# Side-chain swaps in a nanobody directed at a BLUF domain protein

The target is a BLUF domain-containing protein from Erythrobacteraceae.

Target sequence: MQGSRLHQLVYVSTAAKLDEGDIAAILATAQRRNESQEITGFLLYNGRNFLQLVEGDEARLLNLCARLANDPRHTGMVITSNIAIEERAYPDWTMNLIGWVDDVDTRMARISERIGDRLNNDVQRFVLNFAALN

Starting nanobody, numbered sequentially along the chain: QVQLQESGGGLVQAGGSLRLSCAASGSISSFFFIGWYRQAPGKEREFVAAIESDGSTNYADSVKGRFTISRDNAKNTVYLQMNSLKPEDTAVYYCAVLGGGRSFPSYWGQGTQVTVSS

In silico complex, binder last:
Amino acid sequence: MQGSRLHQLVYVSTAAKLDEGDIAAILATAQRRNESQEITGFLLYNGRNFLQLVEGDEARLLNLCARLANDPRHTGMVITSNIAIEERAYPDWTMNLIGWVDDVDTRMARISERIGDRLNNDVQRFVLNFAALN
Amino acid sequence: QVQLQESGGGLVQAGGSLRLSCAASGSISSFFFIGWYRQAPGKEREFVAAIESDGSTNYADSVKGRFTISRDNAKNTVYLQMNSLKPEDTAVYYCAVLGGGRSFPSYWGQGTQVTVSS
């Protein structure tokens, strides 16, 4: 194999005090950056924490995480998964914000539908457990 | 609120073994995720291994088959058994936890140095 490998990385962080304008700006910046760096993925945001799944070249993903670690709009970043993948699960999602719903049963059904069964079992379980706990 | 202390690091020859411990204090009766991370000088911090509340484990490709993560709930301690150590494993090793509940607070330890000589 070549030296460049696709990876899928998941992290969680704690949001600073943010309003809807801040969230829109974060999404716009992420979409521009991800498009230019061939990064795909999705974002969950529950008003307190971000969960982000990103796919792309591993070195680019690690550089993204390093830049995000210095972003004052969140703290406490923890990478929870970094695995090699054969193909992207979400090749058409530059950065897709998946809507958050307060009702847990409705939330779980919507998130499950949106992410599908394209993730490996361990990664999918982590994302769904995150969604269920808040 | 939760304090984490890593221990068990040291100097070891290539091919050797070390067992790291991460002891939690405070009110960590349930956690969602406990992970080990490492950082070599001049490099980004990288994921090594994790154990989740349901016992599921996950490993970075570079350590699969050589490292084993485990947990002792009675002692509020997580272990990283590191076998077949290589010079590339030289780093400061940190543990981190994500608490469960509304805010998923993260807590980090201070780190323990692992040095693998050839």
């Amino acid at each position: 194999m070549q030296g460049s490998r696709l990876h899928q990385l998941v992290y969680v962080s704690t949001a600073a005090k943010l309003d809807e304008g801040d969230i829109a700006a974060i999404l716009a910046t992420a979409q521009r950056r991800n498009e230019s760096q061939e990064i795909t993925g999705f974002l969950l945001y529950n008003g307190r924490n971000f969960l982000q799944l990103v796919e792309g070249d591993e070195a680019r993903l690690l550089n993204l995480c390093a830049r995000l670690a210095n972003d004052p709009r969140h703290t406490g970043m923890v990478i929870t998964s970094n695995i090699a993948i054969e193909e992207r699960a979400y090749p058409d999602w530059t950065m897709n914000l998946i809507g958050w719903v307060d009702d847990v049963d409705t939330r779980m059904a919507r998130i499950s539908e949106r992410i599908g069964d394209r993730l490996n079992n361990d990664v999918q379980r982590f994302v769904l457990n995150f969604a269920a706990l808040n | 609120q939760v304090q984490l202390q890593e221990s068990g690091g040291g100097l070891v020859q290539a091919g050797g073994s070390l067992r790291l411990s991460c002891a939690a204090s405070g009110s960590i009766s349930s956690f969602f995720f406990i992970g080990w991370y490492r950082q070599a000088p001049g490099k980004e911090r990288e994921f090594v291994a994790a154990i989740e509340s349901d016992g599921s484990t996950n490993y970075a490709d570079s350590v699969k088959g050589r490292f084993t993560i485990s947990r002792d709930n009675a002692k509020n301690t997580v272990y990283l058994q590191m076998n077949s150590l290589k010079p590339e494993d030289t780093a400061v090793y940190y543990c981190a936890v994500l608490g469960g509940g509304r805010s998923f607070p993260s807590y980090w330890g201070q780190g323990t140095q692992v040095t693998v000589s050839s």

All structures and binding effects described here are computed predictions rather than measurements.

## The CDR loops

Round 1 swaps D54Q in CDR2 and G101H, R102H and F104V in CDR3. Of the starting design and this variant, the better predicted binder is the starting design, which remains the incumbent. Its D54 forms a salt bridge with target R125, and its F104 packs against target N49, F130, L133 and N134. G101 only grazes the target, while R102 sits against the like-charged target R48. Losing the salt bridge and the aromatic ring may outweigh any relief of repulsion, but the variant has no reliable pose in which to check this.

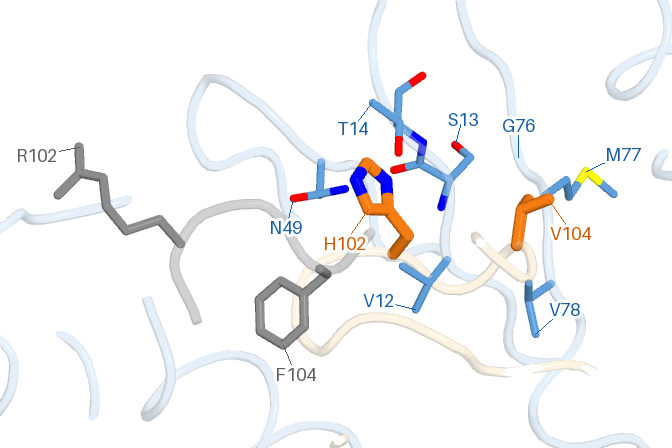
F104V and R102H near target V12, T14, N49 and V78, with the variant overlaid on the earlier pose, old side chains gray, new ones orange and target residues blue. Here and below, any dashes link polar atoms that lie close in one sampled model; the text follows the consensus of the predictions, so the two can differ.

Round 2 combines F32Y in CDR1, S53D and D54N in CDR2, and P105E in CDR3. This variant is predicted to bind more strongly and becomes the incumbent. The salt bridge to target R125 passes to D53, whose serine predecessor had no steady contact, and N54 rests against the same arginine. Y32 keeps only target L133 of its four former partners, but F104 gains target V12 and F126. E105 brings an acid just within reach of target R48. No single swap can be credited.

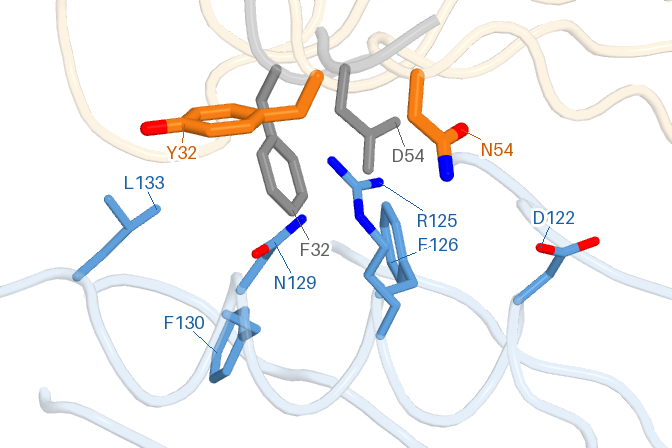
F32Y and D54N with target D122, R125, F126, N129, F130 and L133.

Round 3 makes the single CDR3 swap S106Q. With it in place, the nanobody is expected to bind much worse, and no dependable pose emerges. The incumbent's S106 hydrogen-bonds to the backbone of target G76. Glutamine can also form hydrogen bonds, but is probably too long for so close an approach to the main chain.

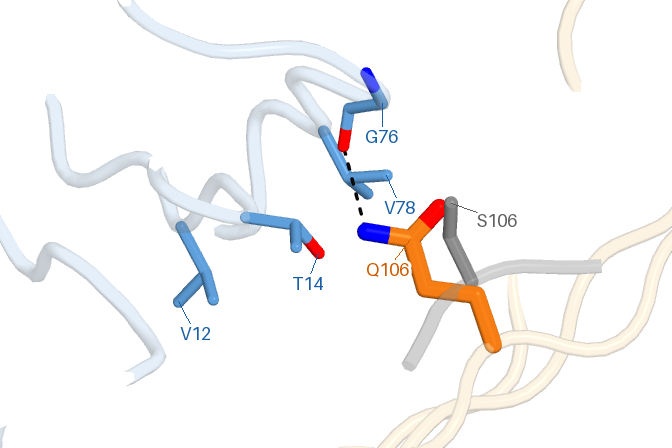
S106Q with target V12, T14, G76 and V78.

Round 4 introduces N54G, S56E and Y59V in CDR2 and E105G in CDR3. The predicted effect on binding is strongly negative, and the variant's placement is uncertain. In the incumbent, S56 hydrogen-bonds to target D122, so a glutamate there could set two acids against each other. The glycines remove side chains that meet target R125 and lightly touch target R48, and may loosen both loops. Y59 has no steady contact to lose.

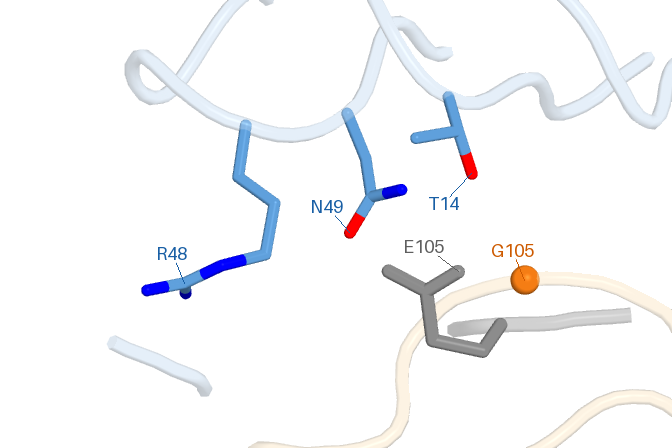
E105G near target T14, R48 and N49, with the variant overlaid on the earlier pose.

## CDR3 and the hydrophobic patch

Round 5 pairs N58Y in CDR2 with F104I in CDR3. With both in place, predicted binding falls sharply, leaving no trustworthy pose. N58 has no steady contact at this stage, whereas F104 lies against a hydrophobic patch of target V12, F126, F130 and L133. A branched isoleucine may cover it less well than a flat ring, although Y58 could also contribute to the loss.

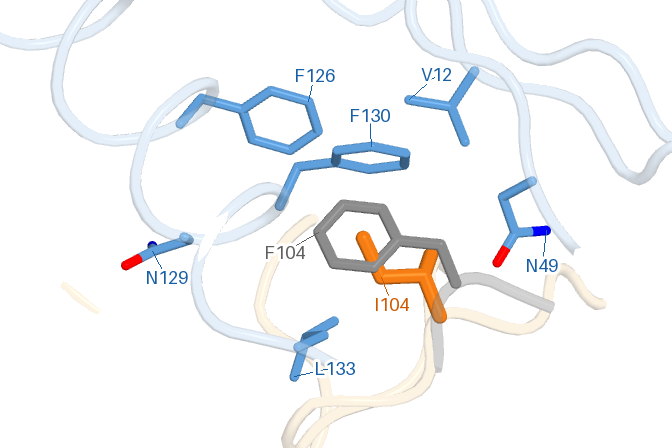
F104I near target V12, F126, F130 and L133, with the variant overlaid on the earlier pose.

Round 6 makes F104L alone. Between the incumbent and this variant, the prediction favors the incumbent. The variant cannot be placed with confidence. Since leucine is also hydrophobic, the result suggests that the patch needs the size or shape of phenylalanine, whose ring can pack against target F126 and F130.

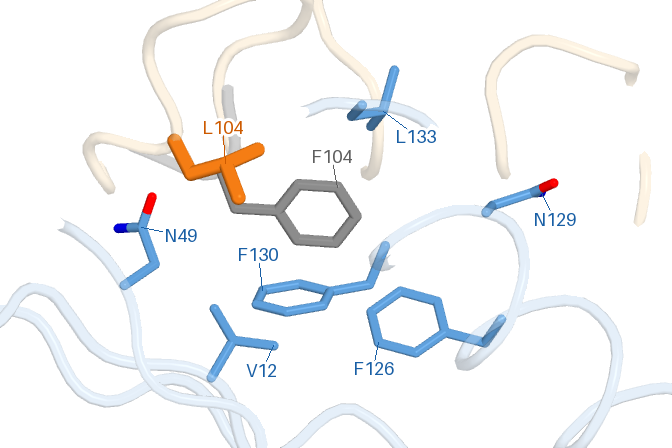
F104L with target V12, N49, F126, N129, F130 and L133.

Round 7 makes L98V, at the base of CDR3. The variant is predicted to bind far more strongly and becomes the incumbent. V98 keeps leucine's contacts with target V12 and V78 and adds target F126, which binder F33 releases. E105 gains a hydrogen bond to target N49, although binder E52 now lies near the like-charged target D122. The shorter side chain may let the loop settle more closely against the target.

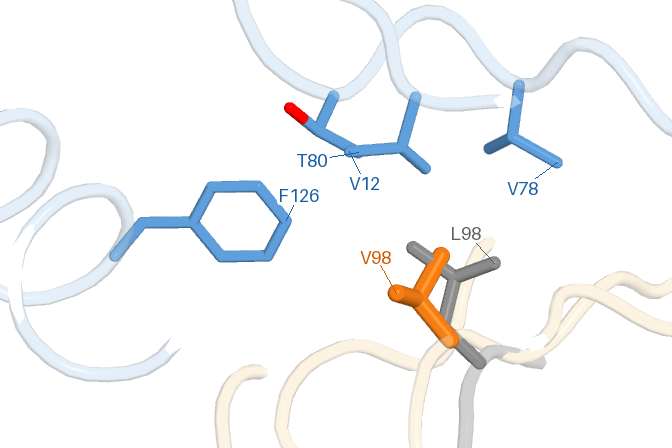
L98V with target V12, V78, T80 and F126.

Round 8 swaps R102K and F104H in CDR3. With these, the nanobody is expected to bind much worse, and it adopts a different pose. The incumbent's F104 spans target V12, N49, F126, N129, F130 and L133, whereas H104 lies against target R60 and forms a backbone hydrogen bond with it. K102 has no steady contact, but R102 had only faint ones. The smaller, more polar ring at 104 is therefore the likelier cause, though it is not isolated.

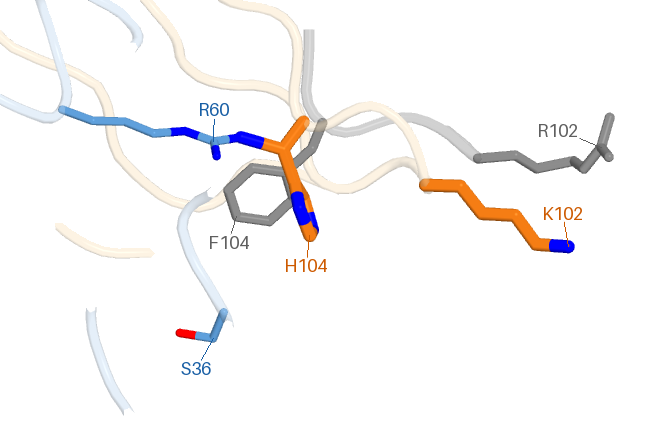
F104H and R102K near target S36 and R60, with the old binder overlaid on the new pose.

Round 9 combines Y32M in CDR1 with S103W, F104I and E105Y in CDR3. The computed effect on binding is strongly negative. M32 adds target F130 to tyrosine's contacts, and W103 reaches target R48. However, I104 loses target V12, F126 and N129. Y105 makes no steady contact, giving up glutamate's salt bridge with target R48 and hydrogen bonds to target T14 and N49. The added packing apparently cannot offset these losses.

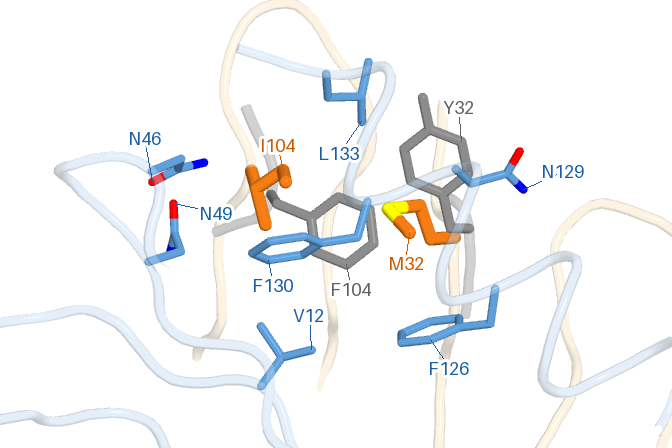
F104I and Y32M with target V12, N49, F126, N129, F130 and L133.

## CDR1 and its CDR3 neighbors

Round 10 pairs F33E in CDR1 with E105S in CDR3. Predicted binding drops steeply, and the model finds no convincing pose. F33 packs against target V78 and T80, a surface that offers a glutamate no compensating charge. Serine at 105 cannot keep the salt bridge to target R48. Either change could account for the result.

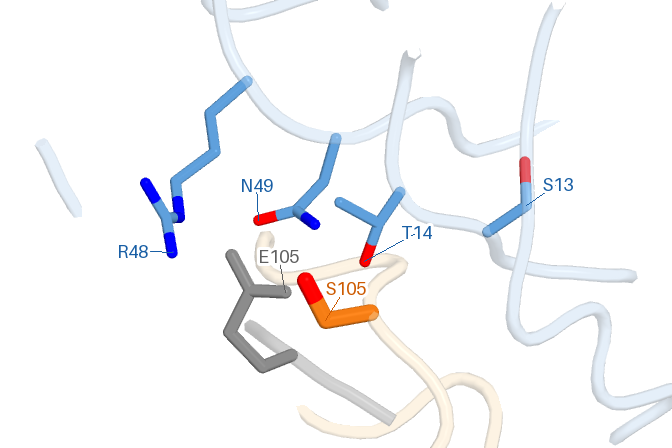
E105S near target S13, T14, R48 and N49, with the variant overlaid on the earlier pose.

Round 11 swaps Y32H in CDR1 and F104Y in CDR3. Of the two designs, the incumbent is by far the better predicted binder. The variant takes another pose, with H32 brushing target S36 and R60, and Y104 meeting target E38 and R60. Both have left the patch around target F126 and L133. Tyrosine's hydroxyl may be hard to bury there, but the swap at 32 prevents a firm assignment.

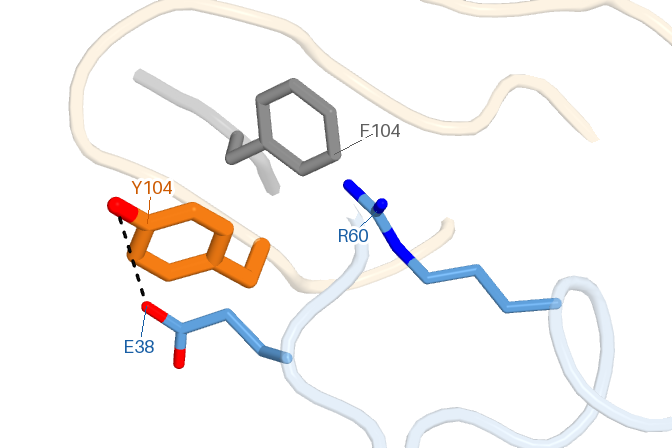
F104Y near target E38 and R60, with the old binder overlaid on the new pose.

## CDR2 and the surface around target T80 and D122

Round 12 makes E52Y in CDR2 and G101P in CDR3. This variant is predicted to bind more strongly and becomes the incumbent. Y52 replaces an acid close to target D122 with a neutral ring that packs against target D122 and F126 and hydrogen-bonds to the backbone of target T80. Binder F33 also regains target F126. The contacts point to Y52, but P101, despite having no steady contact, could help by stiffening the loop.

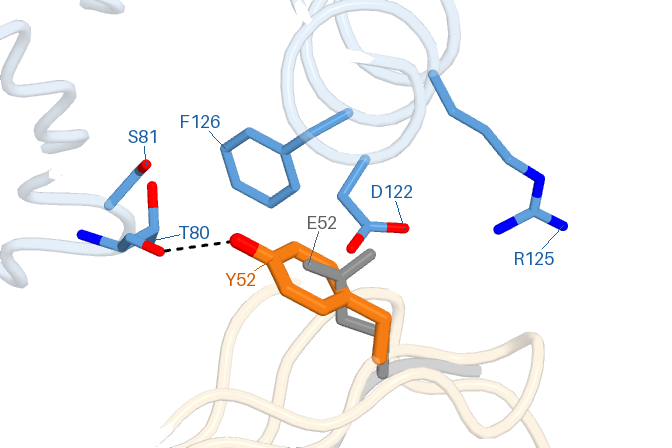
E52Y with target T80, S81, D122, R125 and F126.

Round 13 makes S56G in CDR2. With it, the nanobody is expected to bind about the same, and the incumbent stands. The serine's hydrogen bond to target D122 disappears, but binder N54 forms one to the same residue, which may compensate.

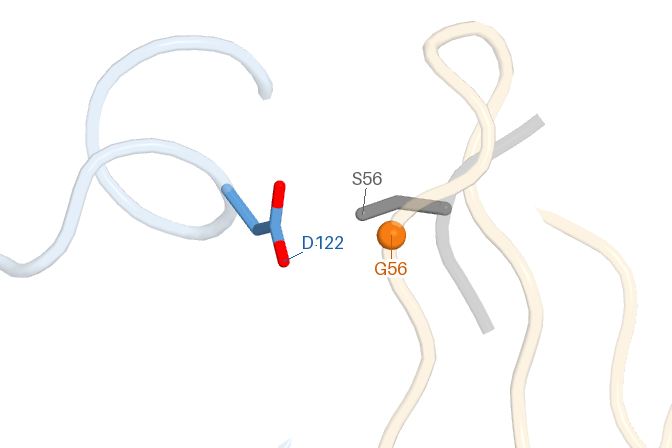
S56G with target D122.

Round 14 swaps Y32R and F33I in CDR1. The predicted effect on binding is roughly neutral, so neither is kept. R32 retains target F126 but loses target N129, and I33 retains target T80 and F126 but loses target V78. The nanobody's framework gains packing, Y37 against target I79 and F47 against target I79 and N82, while V98 loses target F126 and F104 loses target V12. These changes appear to balance.

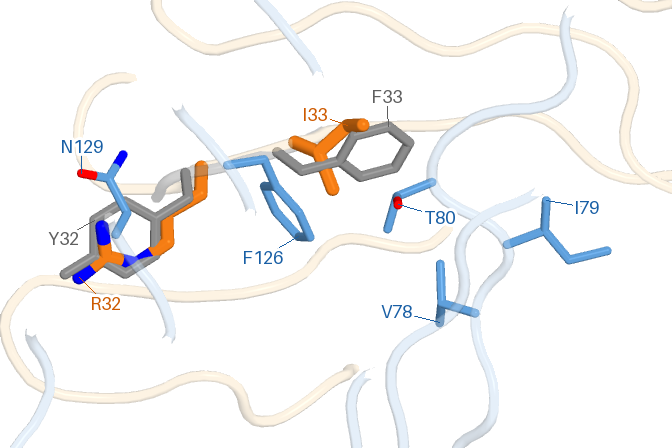
F33I and Y32R with target V78, I79, T80, F126 and N129.

Round 15 combines F33V in CDR1 with S56G in CDR2. With both in place, predicted binding rises, and the variant becomes the incumbent. V33 keeps target T80 and F126 and releases target V78, while V98 loses target F126. Framework F47 gains target I79 and N82, and N54 again takes over the bond to target D122. Because S56G alone is neutral, V33 appears to make the difference, at least alongside G56. A smaller side chain may let the framework approach, although I33 allows similar contacts without a net gain when paired with R32.

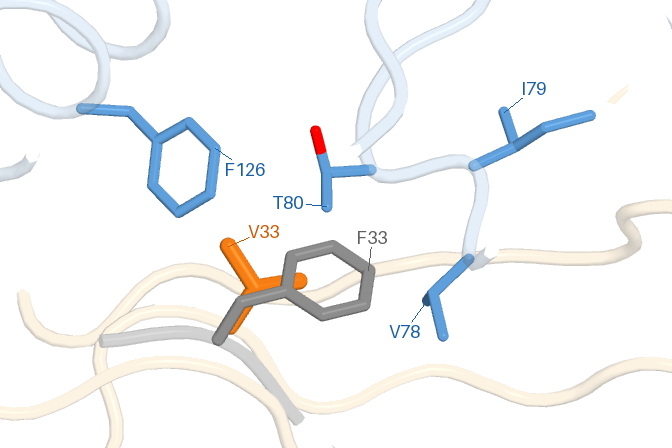
F33V with target V78, I79, T80 and F126.

Round 16 introduces Y52H and N58Q in CDR2 and P101K and S103I in CDR3. The incumbent is predicted to bind much better than this variant. H52 keeps target D122 but loses target F126 and the bond to the backbone of target T80. Q58 also drops asparagine's bond to that backbone, though it gains one to target S81 and keeps the one to target N82. K101 barely reaches the target. I103 packs against target R48 while E105 loses its bonds to target R48 and T14, suggesting that it crowds out the glutamate.

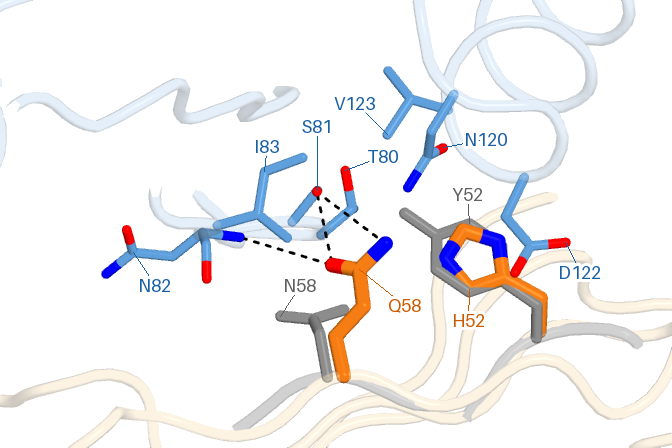
N58Q and Y52H with target T80, S81, N82, I83 and D122.

## What the predictions favor

The best design is the round 15 variant, carrying F32Y, F33V, E52Y, S53D, D54N, S56G, L98V, G101P and P105E. It has a confidently modelled interface and is predicted to bind far better than the starting nanobody.

Final sequence: QVQLQESGGGLVQAGGSLRLSCAASGSISSFYVIGWYRQAPGKEREFVAAIYDNGGTNYADSVKGRFTISRDNAKNTVYLQMNSLKPEDTAVYYCAVVGGPRSFESYWGQGTQVTVSS

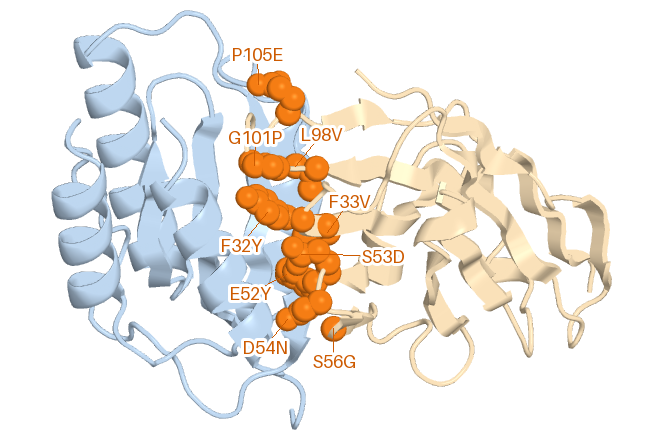
The final complex, with the target pale blue, the binder pale orange and side chains that differ from the start as orange spheres.

The predictions favor phenylalanine at binder position 104, covering target V12, F126, F130 and L133. Every variant replacing it fares worse, although only leucine is tested alone. Nearby, they favor compact hydrophobic side chains: valine at 98, against target V12 and V78, and probably at 33, against target T80 and F126. Binder Y32 borders the patch and seems more tolerant of change.

Along target residues 78 to 83, the favored design places backbone hydrogen bonds from binder Y37, Y52 and N58, with packing from framework F47 and W108. It meets target R125 and R48 with acids at binder positions 53 and 105, and target D122 with neutral Y52 and N54, leaving the serine at 56 dispensable.

The predictions argue against lengthening binder S106 to glutamine. Less directly, since the evidence comes from combined swaps, they also discourage acids facing target D122 or at binder position 33, bulky residues at 103, and loss of the glutamate at 105.